# Side-chain changes in a nanobody against a DUF2922 family protein

The target is a DUF2922 family protein: MEKKTLQMVFTTQGGSTMTISVNDPKSNLTDNEVKSAMEELITLGVFTSSTGDPIAKKSAQIITQTTQELSLA

The starting nanobody, numbered sequentially: EVQLVESGGGVVQPGGSLRLSCVASRIRLLHSVNAWYRQTPGNQRDWLATINNDGKISYADSVKGRFTVSRDNAKNTVYLQMNSLRPEDTALYYCRDALRLYWGQGTLVTVSS

Here is the predicted structure of the unmutated complex.
């Protein structure tokens, strides 16, 4: 079974970082689509952290995990 | 496949009301960031309203007091109730999952005498 997670990392107002992890992101995401989405999330102001709101993009990655079930019979 | 499908658009007279619906397939709208945008010809999509993953709601100043967003988790649906409609509200209205990066196809709202 394959599972994809999009991780978007932001710099916060207080100078630290925050990470937003998203399961089941849209397939075939381009770098530009993720950049634009991170800017959208900064503009919408919907997230905050102990060190403030996200103010800048820092990094993003897609993590793919594959699970193989093993037989124990 | 994942789809966001808007409905409820139509023609209405100034001062009228419409309720838009956005139904998601194959993803849950609960725990995401759900937004409504609109677009007029020749312009960029304008943000209108957001209901975030914890239920916090925000509106653009241009629609505050007239539009209400809500989410029905049992029906996997986000609504936009539009009251006191004006001719300048005429636009194509889009549903957005801002975390998973999906757009709906849009539903047309025309406010005309």
């Amino acid at each position: 079974m394959e599972k994809k997670t999009l991780q978007m990392v932001f710099t916060t107002q207080g100078g630290s970082t925050m990470t937003i992890s998203v399961n089941d992101p849209k397939s075939n995401l381009t770098d530009n689509e993720v950049k634009s989405a991170m800017e959208e999330l900064i503009t919408l102001g919907v997230f905050t952290s102990s060190t403030g709101d996200p103010i800048a993009k820092k990094s993003a990655q897609i993590i793919t995990q594959t699970t193989q079930e093993l037989s124990l019979a | 496949e994942v789809q966001l499908v808007e409905s409820g658009g139509g023609v209405v007279q100034p001062g009228g009301s419409l309720r838009l619906s956005c139904v998601a397939s194959r993803i849950r709208l609960l725990h995401s960031v759900n937004a409504w945008y609109r677009q007029t010809p020749g312009n960029q999509r304008d943000w209108l309203a957001t209901i975030n993953n914890d239920g916090k709601i925000s509106y653009a100043d241009s629609v505050k007091g007239r539009f209400t967003v809500s989410r029905d988790n049992a029906k996997n649906t986000v609504y936009l109730q539009m009251n006191s409609l004006r001719p300048e509200d005429t636009a194509l209205y889009y549903c957005r999952d801002a975390l998973r990066l999906y757009w709906g196809q849009g539903t047309l709202v025309t406010v005309s005498s």

All structures and binding outcomes here are computed, and none has been checked by experiment.

## Round 1: R96L/Y102L

In the binder's CDR3, R96 forms a salt bridge with target E40, and Y102 rests on target P25 and K26. The R96L/Y102L variant is predicted to lose much of its affinity. It has no reliable docked position, and the two changes can't be judged separately. The starting design remains the template.

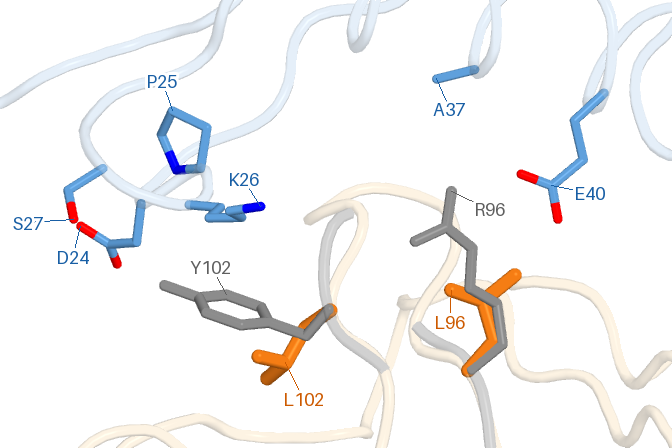
R96L/Y102L laid onto the earlier pose near target P25, K26 and E40, with old side chains gray, new ones orange and target residues blue. The close-ups each come from a single predicted structure, whose polar contacts are dashed; a bond that most other predictions lack is treated as absent in the text.

## Round 2: A98M

A98 in CDR3 only grazes target E40 and L41. With methionine there, predicted binding is greatly enhanced. M98 packs against both helix residues, probably filling space that alanine leaves empty. Binder N52 loses its packing, but L99 reaches target I20, and binder K56 and Y102 gain hydrogen bonds to the backbone of target G45 and D24, respectively. A98M joins the template.

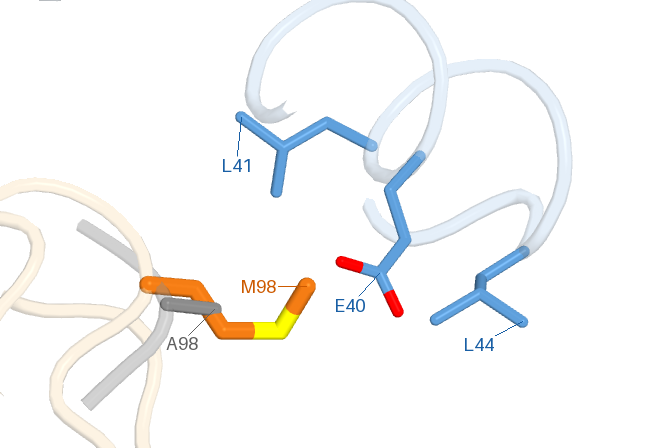
A98M beside target E40, L41 and L44.

## Round 3: Y102D

Y102 now lies on target P25 and K26 and hydrogen-bonds to the backbone of D24 and P25. For Y102D, the predicted call is much worse. Aspartate hardly reaches K26, and binder R100 loses its packing on target D24. A short, charged side chain seems a poor substitute for a ring covering this loop.

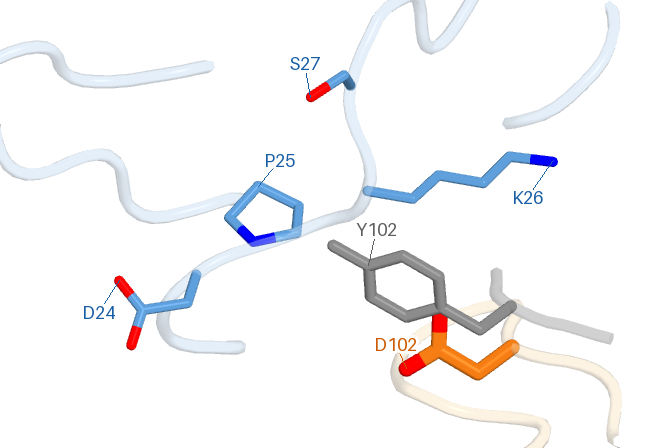
Y102D beside target D24, P25 and K26.

## Round 4: R26Y/R100L

Binder R26 in CDR1 just brushes target D24. R100 in CDR3 packs along target V22, D24 and P25 and hydrogen-bonds to the N23 backbone, while its own backbone pairs with that of K26. R26Y/R100L sharply weakens predicted affinity, leaving no dependable pose. R100 has more to lose, though this pair doesn't isolate it.

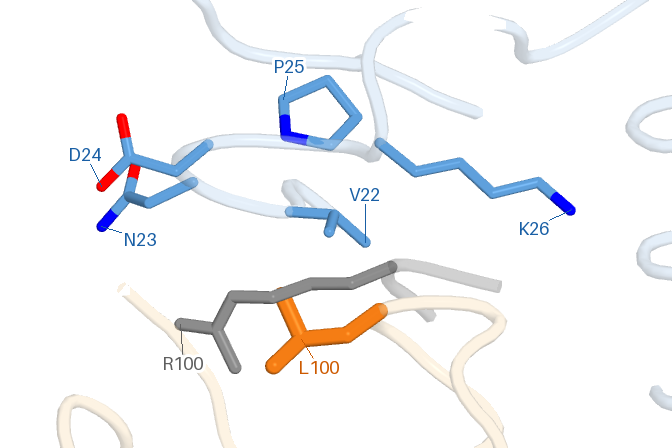
R100L near target V22 through K26.

## Round 5: R96V/L99W

R96 holds the salt bridge to target E40, and L99 in CDR3 sits on target I20, V22 and L41. The R96V/L99W variant is expected to lose affinity. V96 makes no lasting contact, while W99 keeps leucine's partners and adds target F47. Binder V33, Y37 and K56 each lose a contact, so the bulky ring may shift the fit, but either change could be responsible.

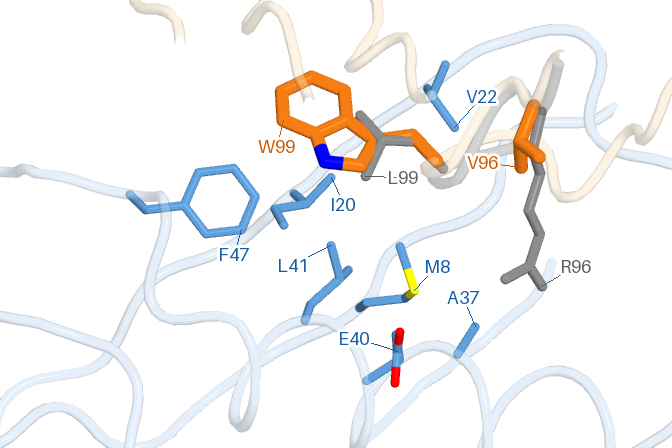
R96V/L99W with target I20, V22, E40, L41 and F47.

## Round 6: L101V

L101 in CDR3 packs against target L29, V34 and A37. Shortening it to valine impairs predicted binding. Only the L29 contact survives, suggesting that valine can't reach across this hydrophobic patch to the helix.

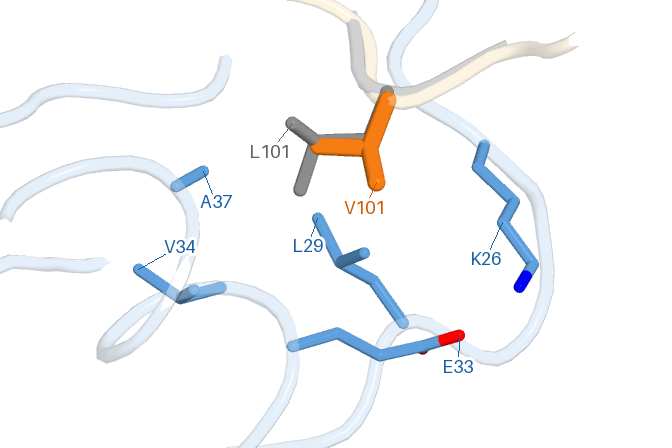
L101V facing target L29, V34 and A37.

## Round 7: V33R/L101N

Binder V33 in CDR1 touches target V46 and F47, while L101 covers the L29 patch. For V33R/L101N, the computed verdict is much worse, with no convincing complex. Both changes put polar groups against nonpolar surfaces, so either could be costly.

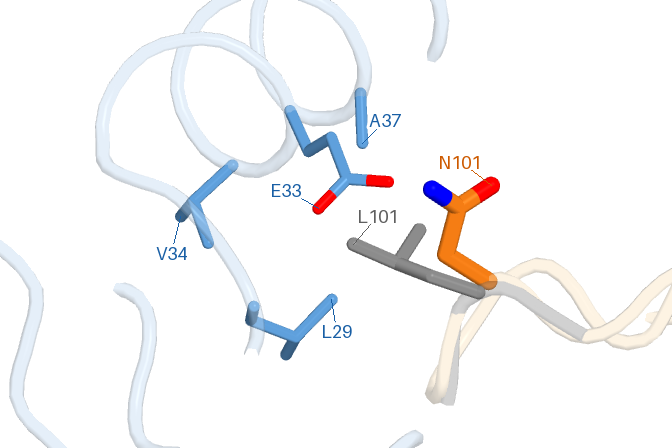
L101N laid onto the earlier pose near target L29, V34 and A37.

## Round 8: R96Y/L101F

The same L101 changes along with R96, the partner of target E40. R96Y/L101F improves predicted affinity. F101 keeps target L29, V34 and A37 and adds K26 and E33. Y96 has no stable contact, and Y102 loses its hydrogen bonds, so the ring's wider coverage is the likeliest explanation, though untested alone. The salt bridge appears dispensable in this combination, and both changes enter the template.

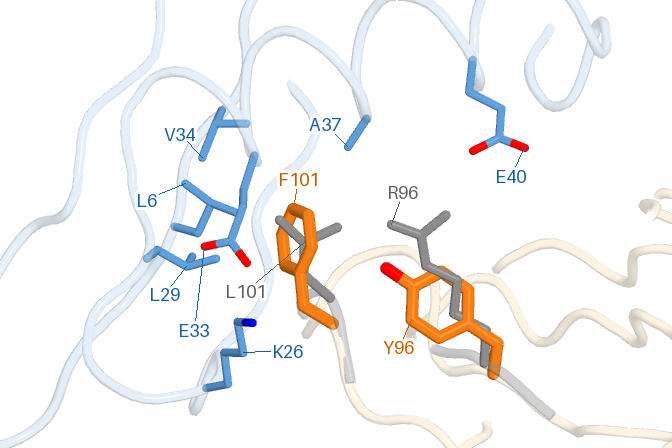
R96Y/L101F with target K26, L29, E33, V34, A37 and E40.

## Round 9: I27Y

Binder I27 in CDR1 makes only marginal contact with target D24. The I27Y variant is predicted to bind more weakly. Y27 finds no consistent partner, while binder T50 and N52 gain packing on target V46, and binder N53 on F47. The contacts don't explain the decline.

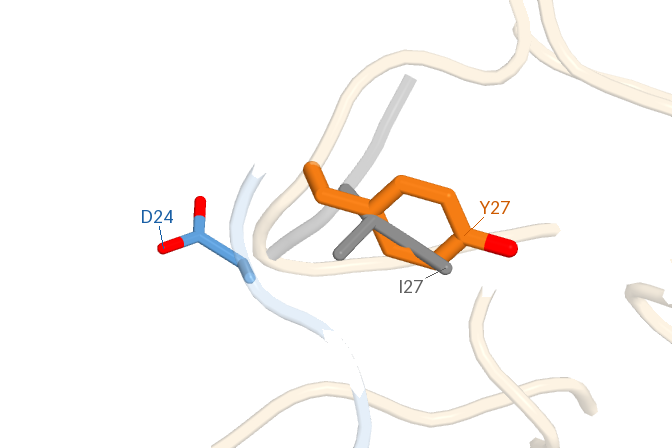
I27Y near target D24.

## Round 10: S32I/K56R

Binder S32 in CDR1 skims target V22, and K56 in CDR2 hydrogen-bonds to the target's G45 backbone. What follows from S32I/K56R is a large predicted impairment. Without a trustworthy pose, crowding at 32 can't be distinguished from a disturbed hydrogen bond at 56.

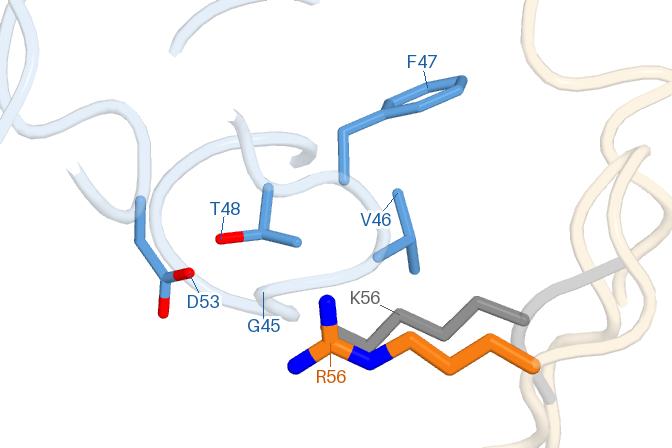
K56R near target G45, V46 and F47.

## Round 11: L99F/R100S

L99 now contacts target I20 and V22, and R100 runs along target V22 through K26. The prediction for L99F/R100S is much worse, with no settled binding mode. Serine can't match arginine's reach, and phenylalanine may crowd the strands, but the effects aren't separated.

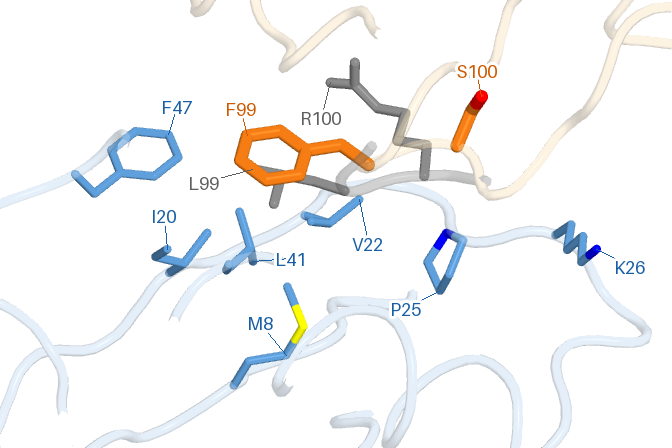
L99F/R100S with target I20, V22, P25 and K26.

## Round 12: Y102I

In this template, Y102 packs on target P25 and K26 without hydrogen bonds. Y102I greatly weakens modelled affinity. Isoleucine only grazes target D24 and K26, so hydrophobicity alone seems insufficient: a flat ring probably suits the proline better.

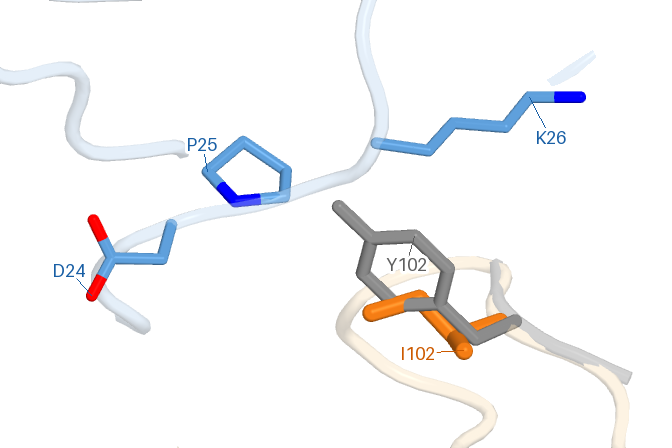
Y102I beside target D24, P25 and K26.

## Round 13: F101W

F101 spans target K26, L29, E33, V34 and A37. The F101W variant is expected to lose affinity. Tryptophan keeps all those partners and adds target L6, so the contacts don't account for the loss. The larger ring may fit less comfortably.

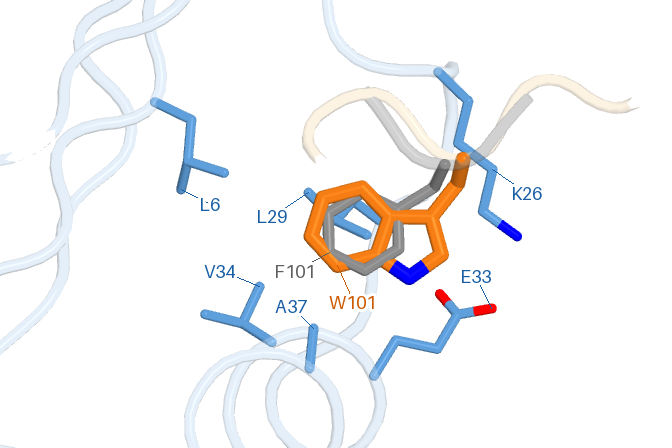
F101W among target L6, K26, L29, E33, V34 and A37.

## Round 14: Y102W

Tryptophan replaces the tyrosine lying on target P25 and K26. Predicted binding is impaired, though less than with aspartate or isoleucine. W102 retains both contacts and hydrogen-bonds to the target's D24 backbone. The milder loss fits a preference for an aromatic ring, but the contacts don't show why tyrosine does better.

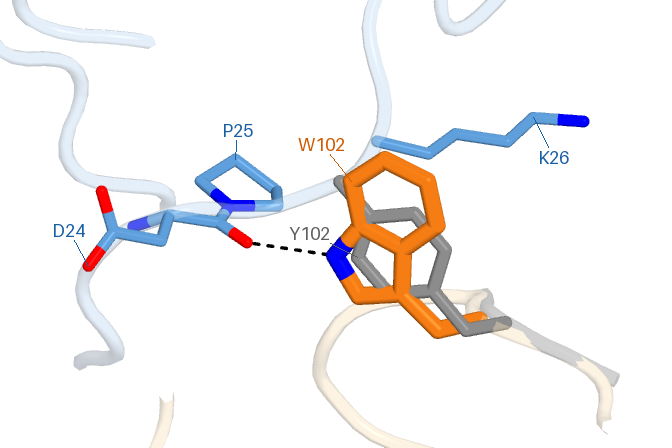
Y102W beside target D24, P25 and K26.

## Round 15: I27F/F101L

I27 sits at the fringe of target D24, while F101 covers the patch around target L29. For I27F/F101L, the computed call is much worse. F27 makes no sustained contact, and L101 keeps target L29, E33 and A37 but lets go of K26 and V34. That fits a preference for phenylalanine, although a ring at 27 was also unfavorable alone in round 9.

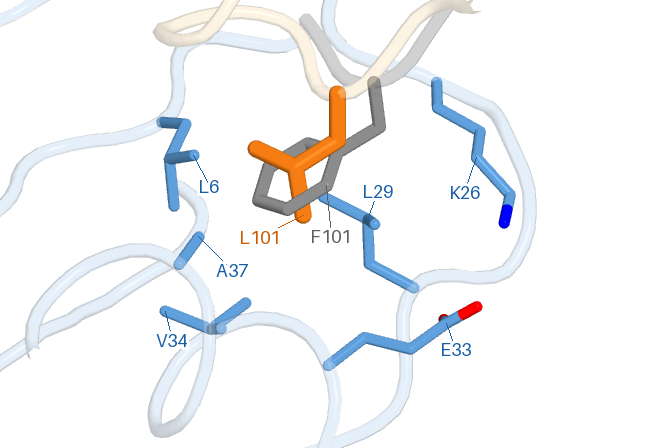
F101L with target K26, L29, E33, V34 and A37.

## Round 16: R100K/F101E

Binder R100 follows the target's D24 loop, and F101 packs between that loop and the helix. R100K/F101E severely weakens predicted affinity, and no credible pose emerges. Lysine keeps the charge but has fewer hydrogen-bond donors, while glutamate brings negative charge to a largely nonpolar patch beside target E33. Either could be at fault.

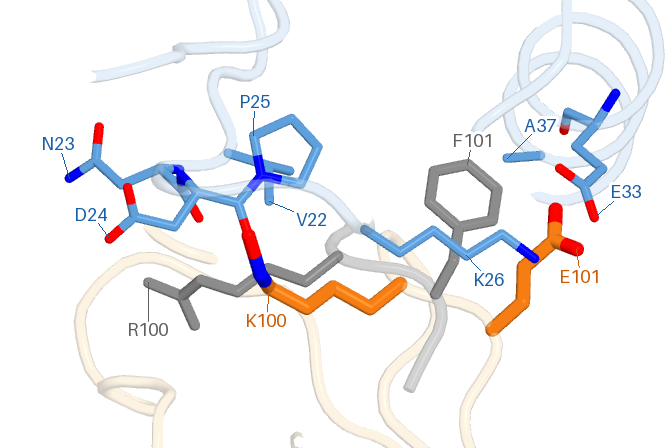
R100K/F101E with target V22 through K26, E33 and A37.

## Round 17: R100L

R100, which packs on target V22, D24 and P25 and bonds to the N23 and K26 backbone, now changes alone. The R100L variant is predicted to lose much of its affinity. Leucine keeps only the V22 packing and the backbone pairing with K26, and neighboring F101 loses target E33 and V34. Arginine's length and polar tip probably anchor this part of CDR3.

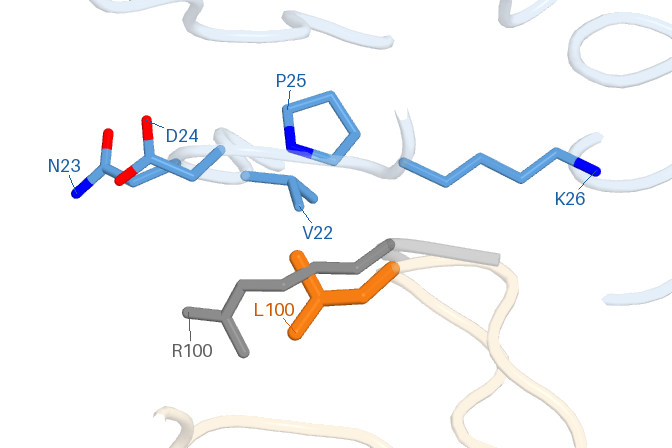
R100L alongside target V22 through K26.

## What this target wants from a binder

The best design is the round 8 template, R96Y/A98M/L101F, with a confidently modelled interface and much better predicted binding than the start.

Its sequence: EVQLVESGGGVVQPGGSLRLSCVASRIRLLHSVNAWYRQTPGNQRDWLATINNDGKISYADSVKGRFTVSRDNAKNTVYLQMNSLRPEDTALYYCYDMLRFYWGQGTLVTVSS

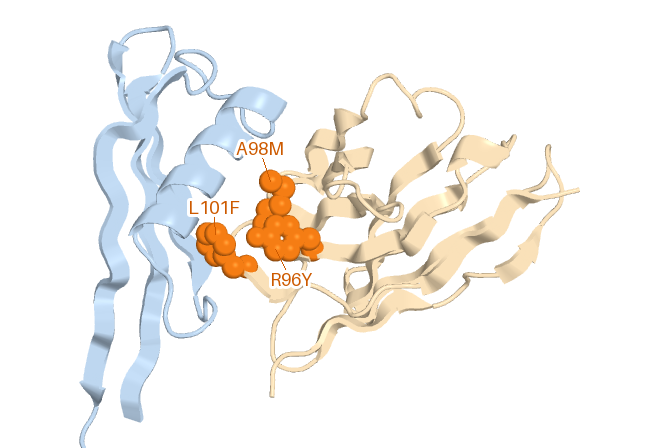
The final complex, target pale blue and binder pale orange, with side chains that differ from the start as orange spheres.

The predictions favor an interface carried by binder positions 98 to 102. Methionine at 98, the only change that helped on its own, supplies nonpolar reach to target E40 and L41. Leucine at 99 covers target I20 and V22; larger rings there appeared only in unfavorable pairs. Position 100 prefers arginine, which packs along the target loop and bonds to its backbone. Position 101 favors phenylalanine against target L29, V34 and A37, and 102 favors tyrosine over target P25 and K26. Position 96 need not form a salt bridge.

Around this core, binder V33 and W47 provide hydrophobic packing on target V46/F47 and L44, respectively. Binder Y37 hydrogen-bonds to target E40, and binder N52 and K56 to the backbone of target V46 and G45.

The predictions argue against replacing R100, putting small or polar residues at 101, removing the ring at 102, or adding one at 27. They also disfavor tryptophan at 101 and 102, where extra contacts don't translate into better modelled binding.